Mutating a minibinder against an AraC-like protein from Microbulbifer

The surface covered by the starting binder was the C-terminal stretch of an AraC-like DNA-binding protein from Microbulbifer. The 74-residue minibinder met it largely through backbone hydrogen bonds from its first and last strands, with hydrophobic side chains packed alongside. Nothing was measured at the bench: every structure and every outcome here was computed.

Target sequence: MELRQQFTGGTRIPRHPHTEPYAAIVLQGSYCEAGDSGRWWSQAGDVLIHRPFSSHFNCFAKNRAQVLNLPLPLEIGIAATHCRTADPDLLVRTAERDPHEASQLLLAQLLPGSAASDDPVDRFAAQLASPDAPSVADWSRQTGIRRETLFRQFRAAYGTSPTEYRVESRTKLACKEIVIGTRSLAEIAADFGFADQAHMNRAIRKLTGQPPGRWRTQHSFNTPDGQAIKLTAKTITRVKK

Starting binder: MNVEDRLVVFFRFDPKNLDLTIWVNGQRRTLHLKPGETKEARFDLDPDGETTVIIAVRYDPDERTLHALIIIEQ

Predicted complex (target, then binder):
């Protein structure tokens, strides 16, 4: 993951998923982000929390922007997506030594952010993400907005179609439950409307854009005060008795 | 099934407090270690019990080394 990024004015980043969680701290400039839980305008000092398997679409304002990206633990005790930090410069300096330490500092000092945008397109996105998502046809009839216009408005705001967004939302909820929760895979597949575990696993692979990765041991240490700690790890496989 | 393609293990160790946090595919366990003591954390990767991951850890303060053995049971 690249820690610091610069963007020229007017940059648009197509909608894309992430498998690993991170926080984006705006250091300079501003941009609009349409994610899984809404759309936010962000500016210097703002923080966007990206959970595992989240997707987002970015439109940068006219001025140059700079963002600090920090890795996050898979589970954090914060429900909000848009937050603030009072001291982005401290986060930058801390991240130069240890990005994980900077993340812990950020999480300990988050301030409340803004509410998501509440335009008609955003209300539609919220409905599409719900278990009782309306059909596009039903929504068109209820609002009086033609289907072609709904699709165009939604793609402009969220970077995808309403139909694709609904499928993504269901699959992402399943991904989160698989990674963080303890329920059986069969229960998760059933609860999220998949035919079986195999169907759910294919949808997850399709959503993340990654082949089944090799199972890997990943190691990370916090080495405060210059202490050096080694990790020696071995993996073995055995048959259950 | 190829469990080895889906296993992600992540460690965070604080040697001052001897606190170890382990993530296995999003499941989290926290262990408080004593020097030289072996502790285990168990992670069930599916509801049918087909795959279990056991992580045995021991901290050696003389070598300043955390030893981990990751056992995949199928």

1. p.Asp5Glu + p.Arg6Glu left the modelled interface about where it was. In the binder's N-terminal loop, Asp5 had rested on target Arg214, and Arg6 had only brushed that region. Extra negative charge might suit a nearby arginine, but the mutant could not be placed reliably, and it was not kept.

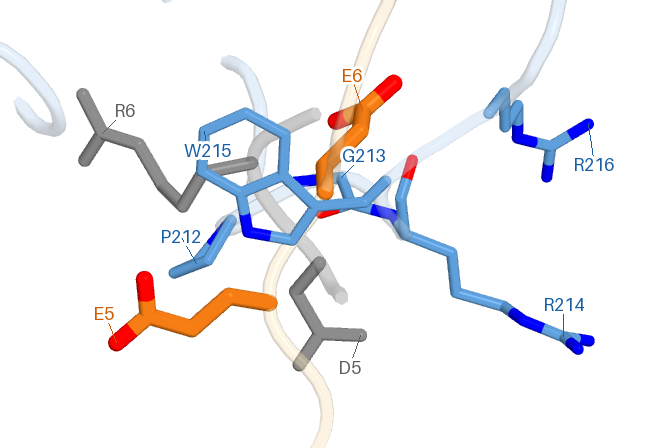
p.Asp5Glu + p.Arg6Glu overlaid on the earlier pose near target Arg214 and Trp215, with old side chains gray, new ones orange and target residues blue. Throughout, dashed lines are the polar contacts of just the one model drawn; the text counts only contacts that most of the models share.

2. p.Leu7Met + p.Phe13Tyr made no real difference to predicted binding. Binder Leu7 had packed against target Trp215 and hydrogen-bonded to the Arg216 backbone; in a shifted pose, methionine found no stable partner. Binder Phe13 had lain on target Phe221 and Ile229, whereas the more polar tyrosine only grazed Ile229 and nearby loop residues. Neither mutation was retained.

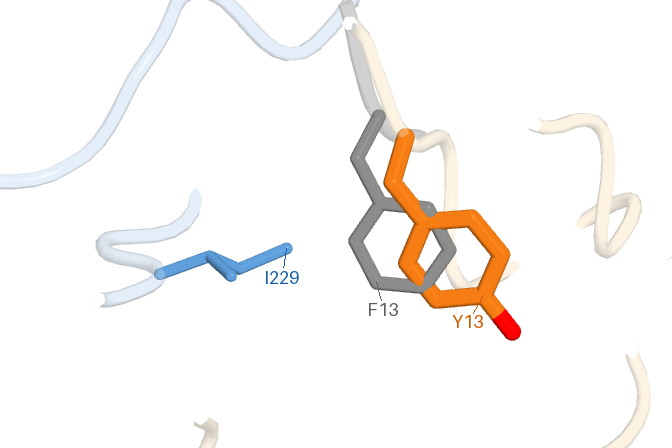
p.Phe13Tyr beside target Ile229, with the old binder superposed on the new pose.

3. With p.Leu45Trp + p.Leu66Val, the modelled interaction was essentially unchanged. Binder Leu45 had touched target Trp215 from a loop, while Leu66, in the last strand, had packed on target Phe221 and Leu231. One side chain grew and the other shrank, but the pose was too uncertain to show how either fitted. The starting design stayed.

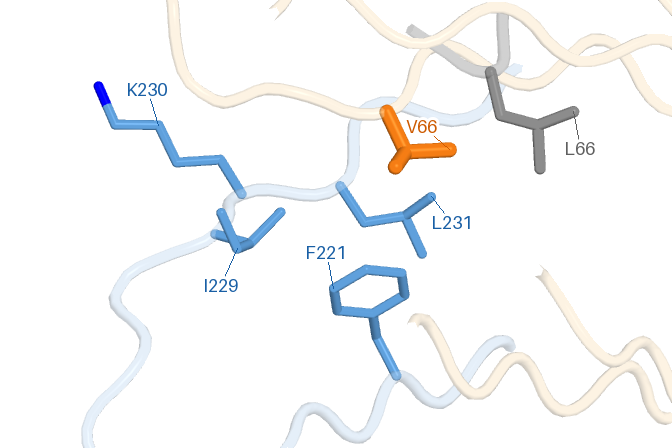
p.Leu66Val with target Phe221, Ile229 and Leu231.

4. p.Val9Arg + p.His67Phe was predicted neither to improve nor to impair binding. Val9, in the binder's first strand, had sat against target Thr217 and paired with the Gln218 backbone; binder His67 had hardly reached target Thr232. No dependable pose showed where the long, charged arginine or the phenyl ring went, and both were dropped.

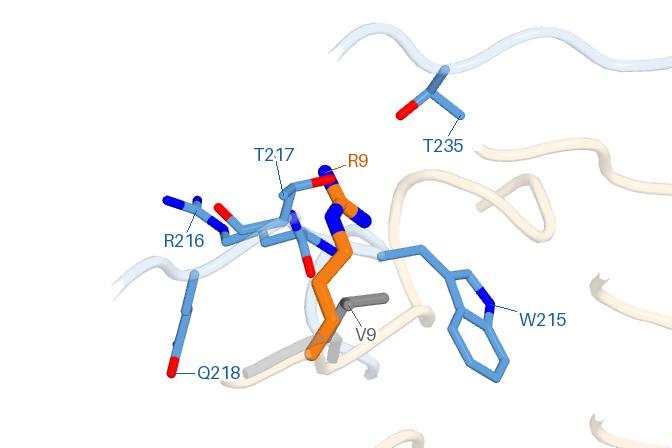
p.Val9Arg overlaid on the earlier pose, near target Thr217 and Gln218.

5. p.Asn25Glu + p.Thr65Ile also had no appreciable effect on the modelled interface. Binder Asn25 had been at the fringe of target Trp215, and binder Thr65 had leaned on target Lys230. Isoleucine preserves the β-branching that suits a strand, but the mutant's placement was uncertain, and it was set aside.

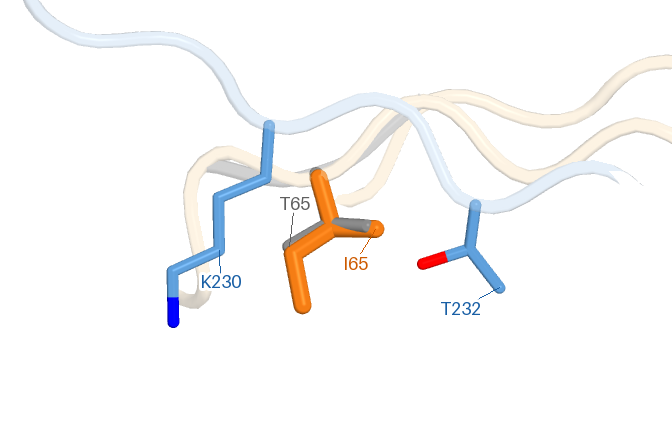
p.Thr65Ile overlaid on the earlier pose, beside target Lys230 and Thr232.

6. Predicted binding held level with p.Glu4Gly + p.Pro47Val. The pose moved, and binder Val47 packed on target Trp215, where proline had made no lasting contact. Glycine lost the faint contacts of binder Glu4 with target Gly213 and Arg216. The new hydrophobic contact brought no net gain, so the starting design remained the best so far.

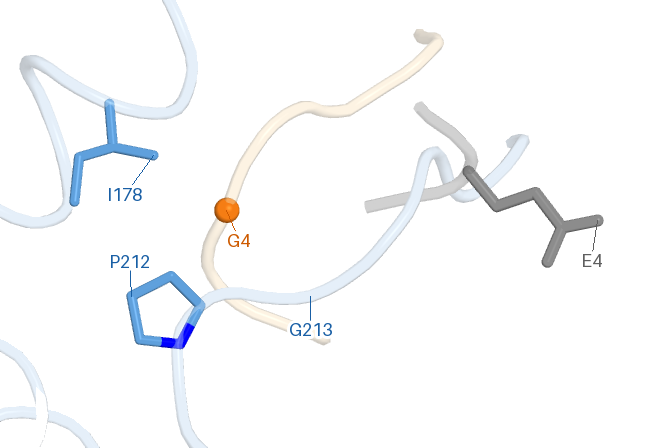
p.Glu4Gly near target Ile178, Pro212 and Gly213, with the old binder superposed on the new pose.

7. p.Val9Ala + p.Arg12Asp made the modelled interaction much stronger. The pose shifted, and the binder's first strand changed partners. Ala9 formed backbone hydrogen bonds with target Gly77 and Ile78 in place of Gln218, and Asp12 packed on target Leu74, where arginine had only skimmed target Asn222. Binder Leu7 left target Trp215 and Arg216 for Ile78 and Ala80. Shorter side chains may have let the strand approach this new edge, although the two mutations cannot be credited separately. This became the best design so far.

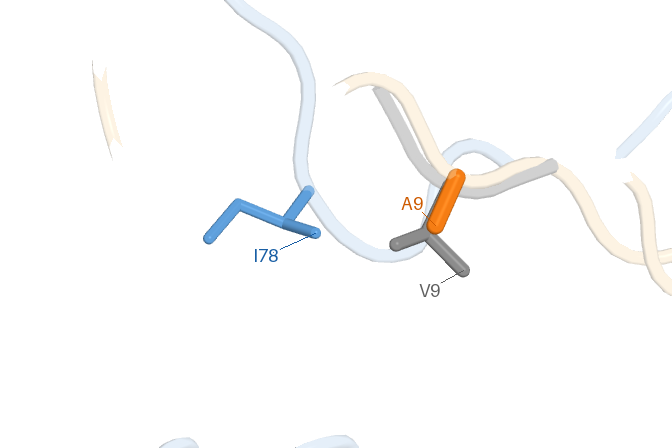
p.Val9Ala beside target Ile78, with the old binder superposed on the new pose.

8. The modelled interface deteriorated with p.Ile70Leu + p.Gln74Glu. Binder Leu70 still packed on target Ile78 and Thr235, both positions kept their backbone hydrogen bonds, and binder Phe10 even gained target Leu72. The contacts therefore do not explain the loss. Leucine's lower preference for strands or the added terminal charge might have contributed. The mutant was discarded.

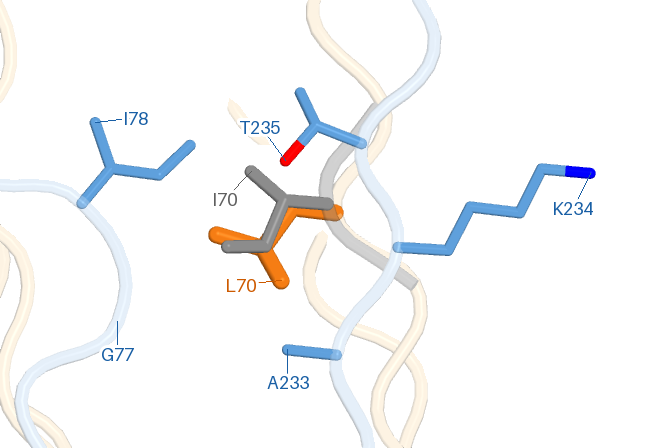
p.Ile70Leu among target Ile78, Ala233 and Thr235.

9. p.Trp23Met + p.Leu69Trp was predicted to impair binding severely. Trp23, in the binder's second strand, had covered target Leu74 and the helical residues Gln104 and Leu107; binder Leu69 had lain on target Lys234 and Ile236. The mutant had no trustworthy pose. Losing a broad ring at one site or crowding the other could account for this, and neither change was kept.

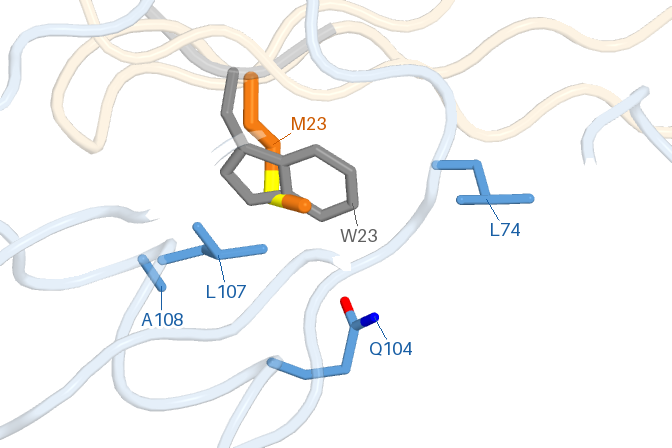
p.Trp23Met with target Leu74, Gln104, Leu107 and Ala108.

10. p.Tyr59His + p.Gln74His weakened the modelled interaction sharply. Binder Tyr59 had packed on target Ile229, and binder Gln74 had closed the strand pairing at target Arg238 and Lys240. A smaller, more polar ring may cover isoleucine poorly, but without a reliable pose the cause stayed open. Both histidines were rejected.

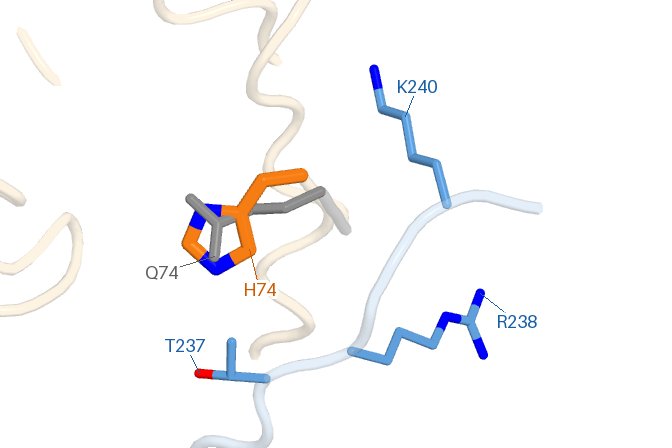
p.Gln74His near target Thr237, Arg238 and Lys240.

11. With p.Phe10Val + p.Ile71Leu, the modelled interface deteriorated greatly. Binder Phe10 had occupied a hydrophobic patch formed by target Ile49, Leu74, Ile76, Leu107 and Leu110, and binder Ile71 had rested on target Ile236 and Arg238. Valine was probably too small to span that patch, though the pose was undetermined and the leucine may share the blame. The design from mutant 7 stood.

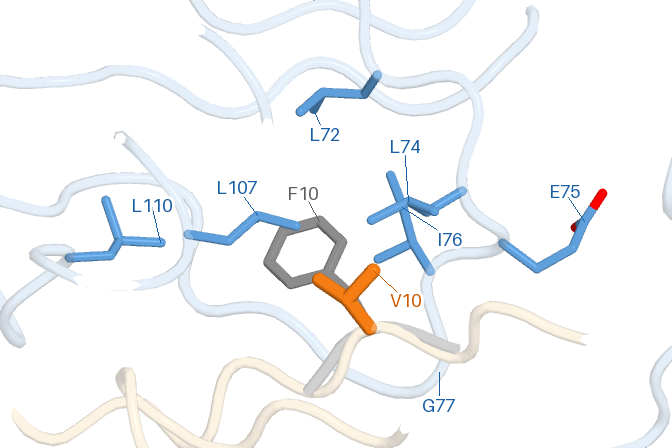
p.Phe10Val overlaid on the earlier pose, among target Leu74, Ile76, Leu107 and Leu110.

12. p.Phe11Ile + p.Trp23Tyr was predicted to improve binding substantially. Binder Ile11 kept target Leu231, exchanged Gly77 and Phe221 for Ile76, and hydrogen-bonded to the backbone of Leu74 instead of Glu75. Binder Tyr23 held target Gln104 and Leu107, giving up Leu74 and reaching Ala108. Binder Ala9 and Leu7 gained backbone bonds to target Ile76 and Ala79, respectively, while losing their contacts with Ile78. A β-branched residue and a smaller ring may together have let the strand settle more snugly. Both were carried forward in the new best design so far.

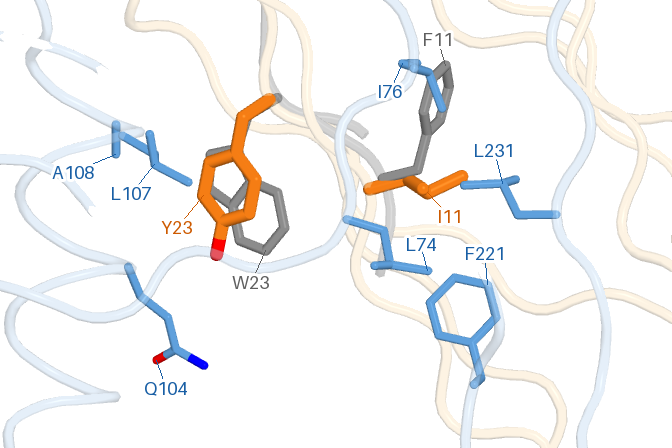
p.Phe11Ile + p.Trp23Tyr with target Leu74, Ile76, Gln104, Leu107, Ala108 and Leu231.

13. The modelled interaction became far weaker with p.Arg28Leu + p.Leu66Phe. Binder Arg28 had scarcely touched target Ala108, whereas binder Leu66 had nestled against target Phe221 and Leu231. Phenylalanine may have been too bulky there, but no credible pose emerged to confirm it, and the lost arginine could also matter. The pair was not adopted.

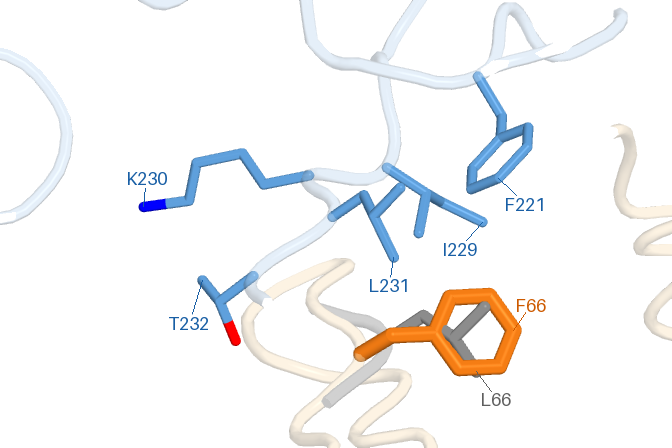
p.Leu66Phe overlaid on the earlier pose, near target Phe221, Ile229 and Leu231.

14. p.Glu63Val + p.Ala68Lys caused a large drop in predicted binding. Binder Glu63 had been a marginal loop neighbour of target Lys230. Binder Ala68 had sat on target Ala233, hydrogen-bonded to the backbone on either side. A long, charged lysine plausibly did not fit that close, nonpolar spot, although the mutant's pose was unresolved. It too was discarded.

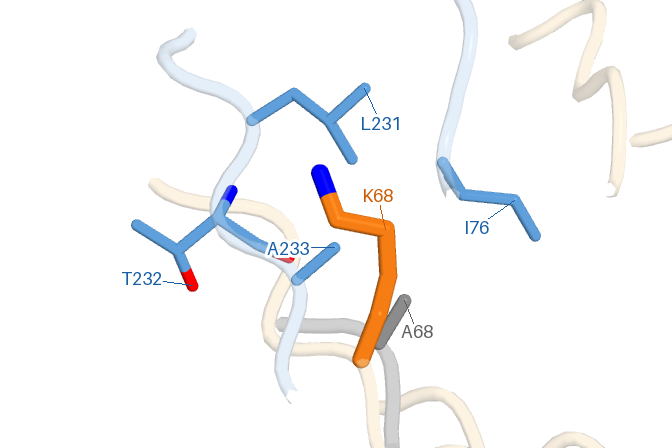
p.Ala68Lys overlaid on the earlier pose, near target Ile76, Leu231 and Ala233.

15. p.Asp12Phe + p.Gln27Glu was predicted to impair binding markedly. Binder Phe12 kept aspartate's contact with target Pro73 and added Gln104 and Leu107, while Glu27 lost glutamine's light touch on those helical surroundings, at Leu107 and Ala108. Binder Val8 and Phe10 gained target Leu110, but Leu7 lost its packing on target Gly77 and its backbone bond to Ala79. The ring may have levered the strand out of position, costing more than the extra packing returned. The mutant was not kept.

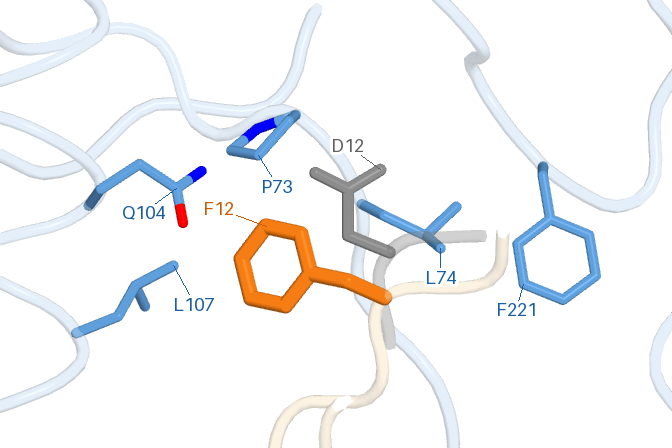
p.Asp12Phe with target Pro73, Leu74, Gln104 and Leu107.

The best design overall was mutant 12, carrying p.Val9Ala + p.Phe11Ile + p.Arg12Asp + p.Trp23Tyr. Its modelled interface was confidently placed and far better than the starting one.

Final binder: MNVEDRLVAFIDFDPKNLDLTIYVNGQRRTLHLKPGETKEARFDLDPDGETTVIIAVRYDPDERTLHALIIIEQ

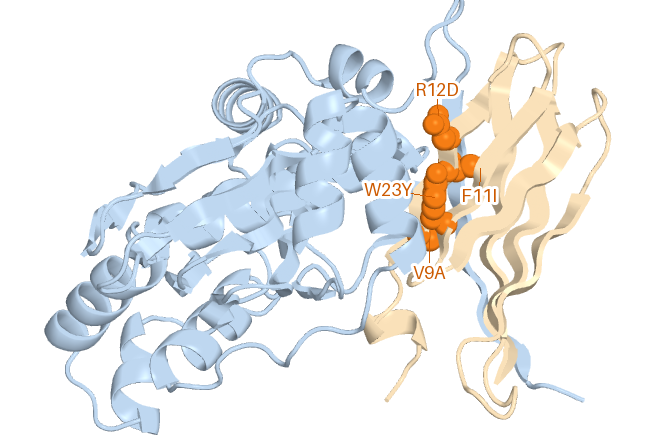
The whole final complex, with the target pale blue, the binder pale orange and side chains that differ from the start as orange spheres.

The predictions favored a binder that paired with two target segments at once: binder residues 7 to 11 along target Leu74 to Ala80, and residues 64 to 74 along target Lys230 to Lys240. Because mutations came in pairs, the side-chain preferences are inferences. The first strand did best with small Ala9, β-branched Ile11 against target Ile76 and Leu231, and short Asp12 by target Pro73. Aromatic residues suited the hydrophobic patches: Phe10 at target Ile49, Leu74 and Leu107, Tyr23 on the helix, and Phe13 and Tyr59 at target Ile229. In the last strand, the models favored keeping medium-sized Leu66 and Leu69, small Ala68, β-branched Ile70 and Ile71, and Gln74, while Glu73 supplied a salt bridge to target Arg238. They argued against adding bulk at binder positions 12, 66, 68 and 69, giving up the rings at 10 and 23, or gaining side-chain packing at the expense of backbone pairing.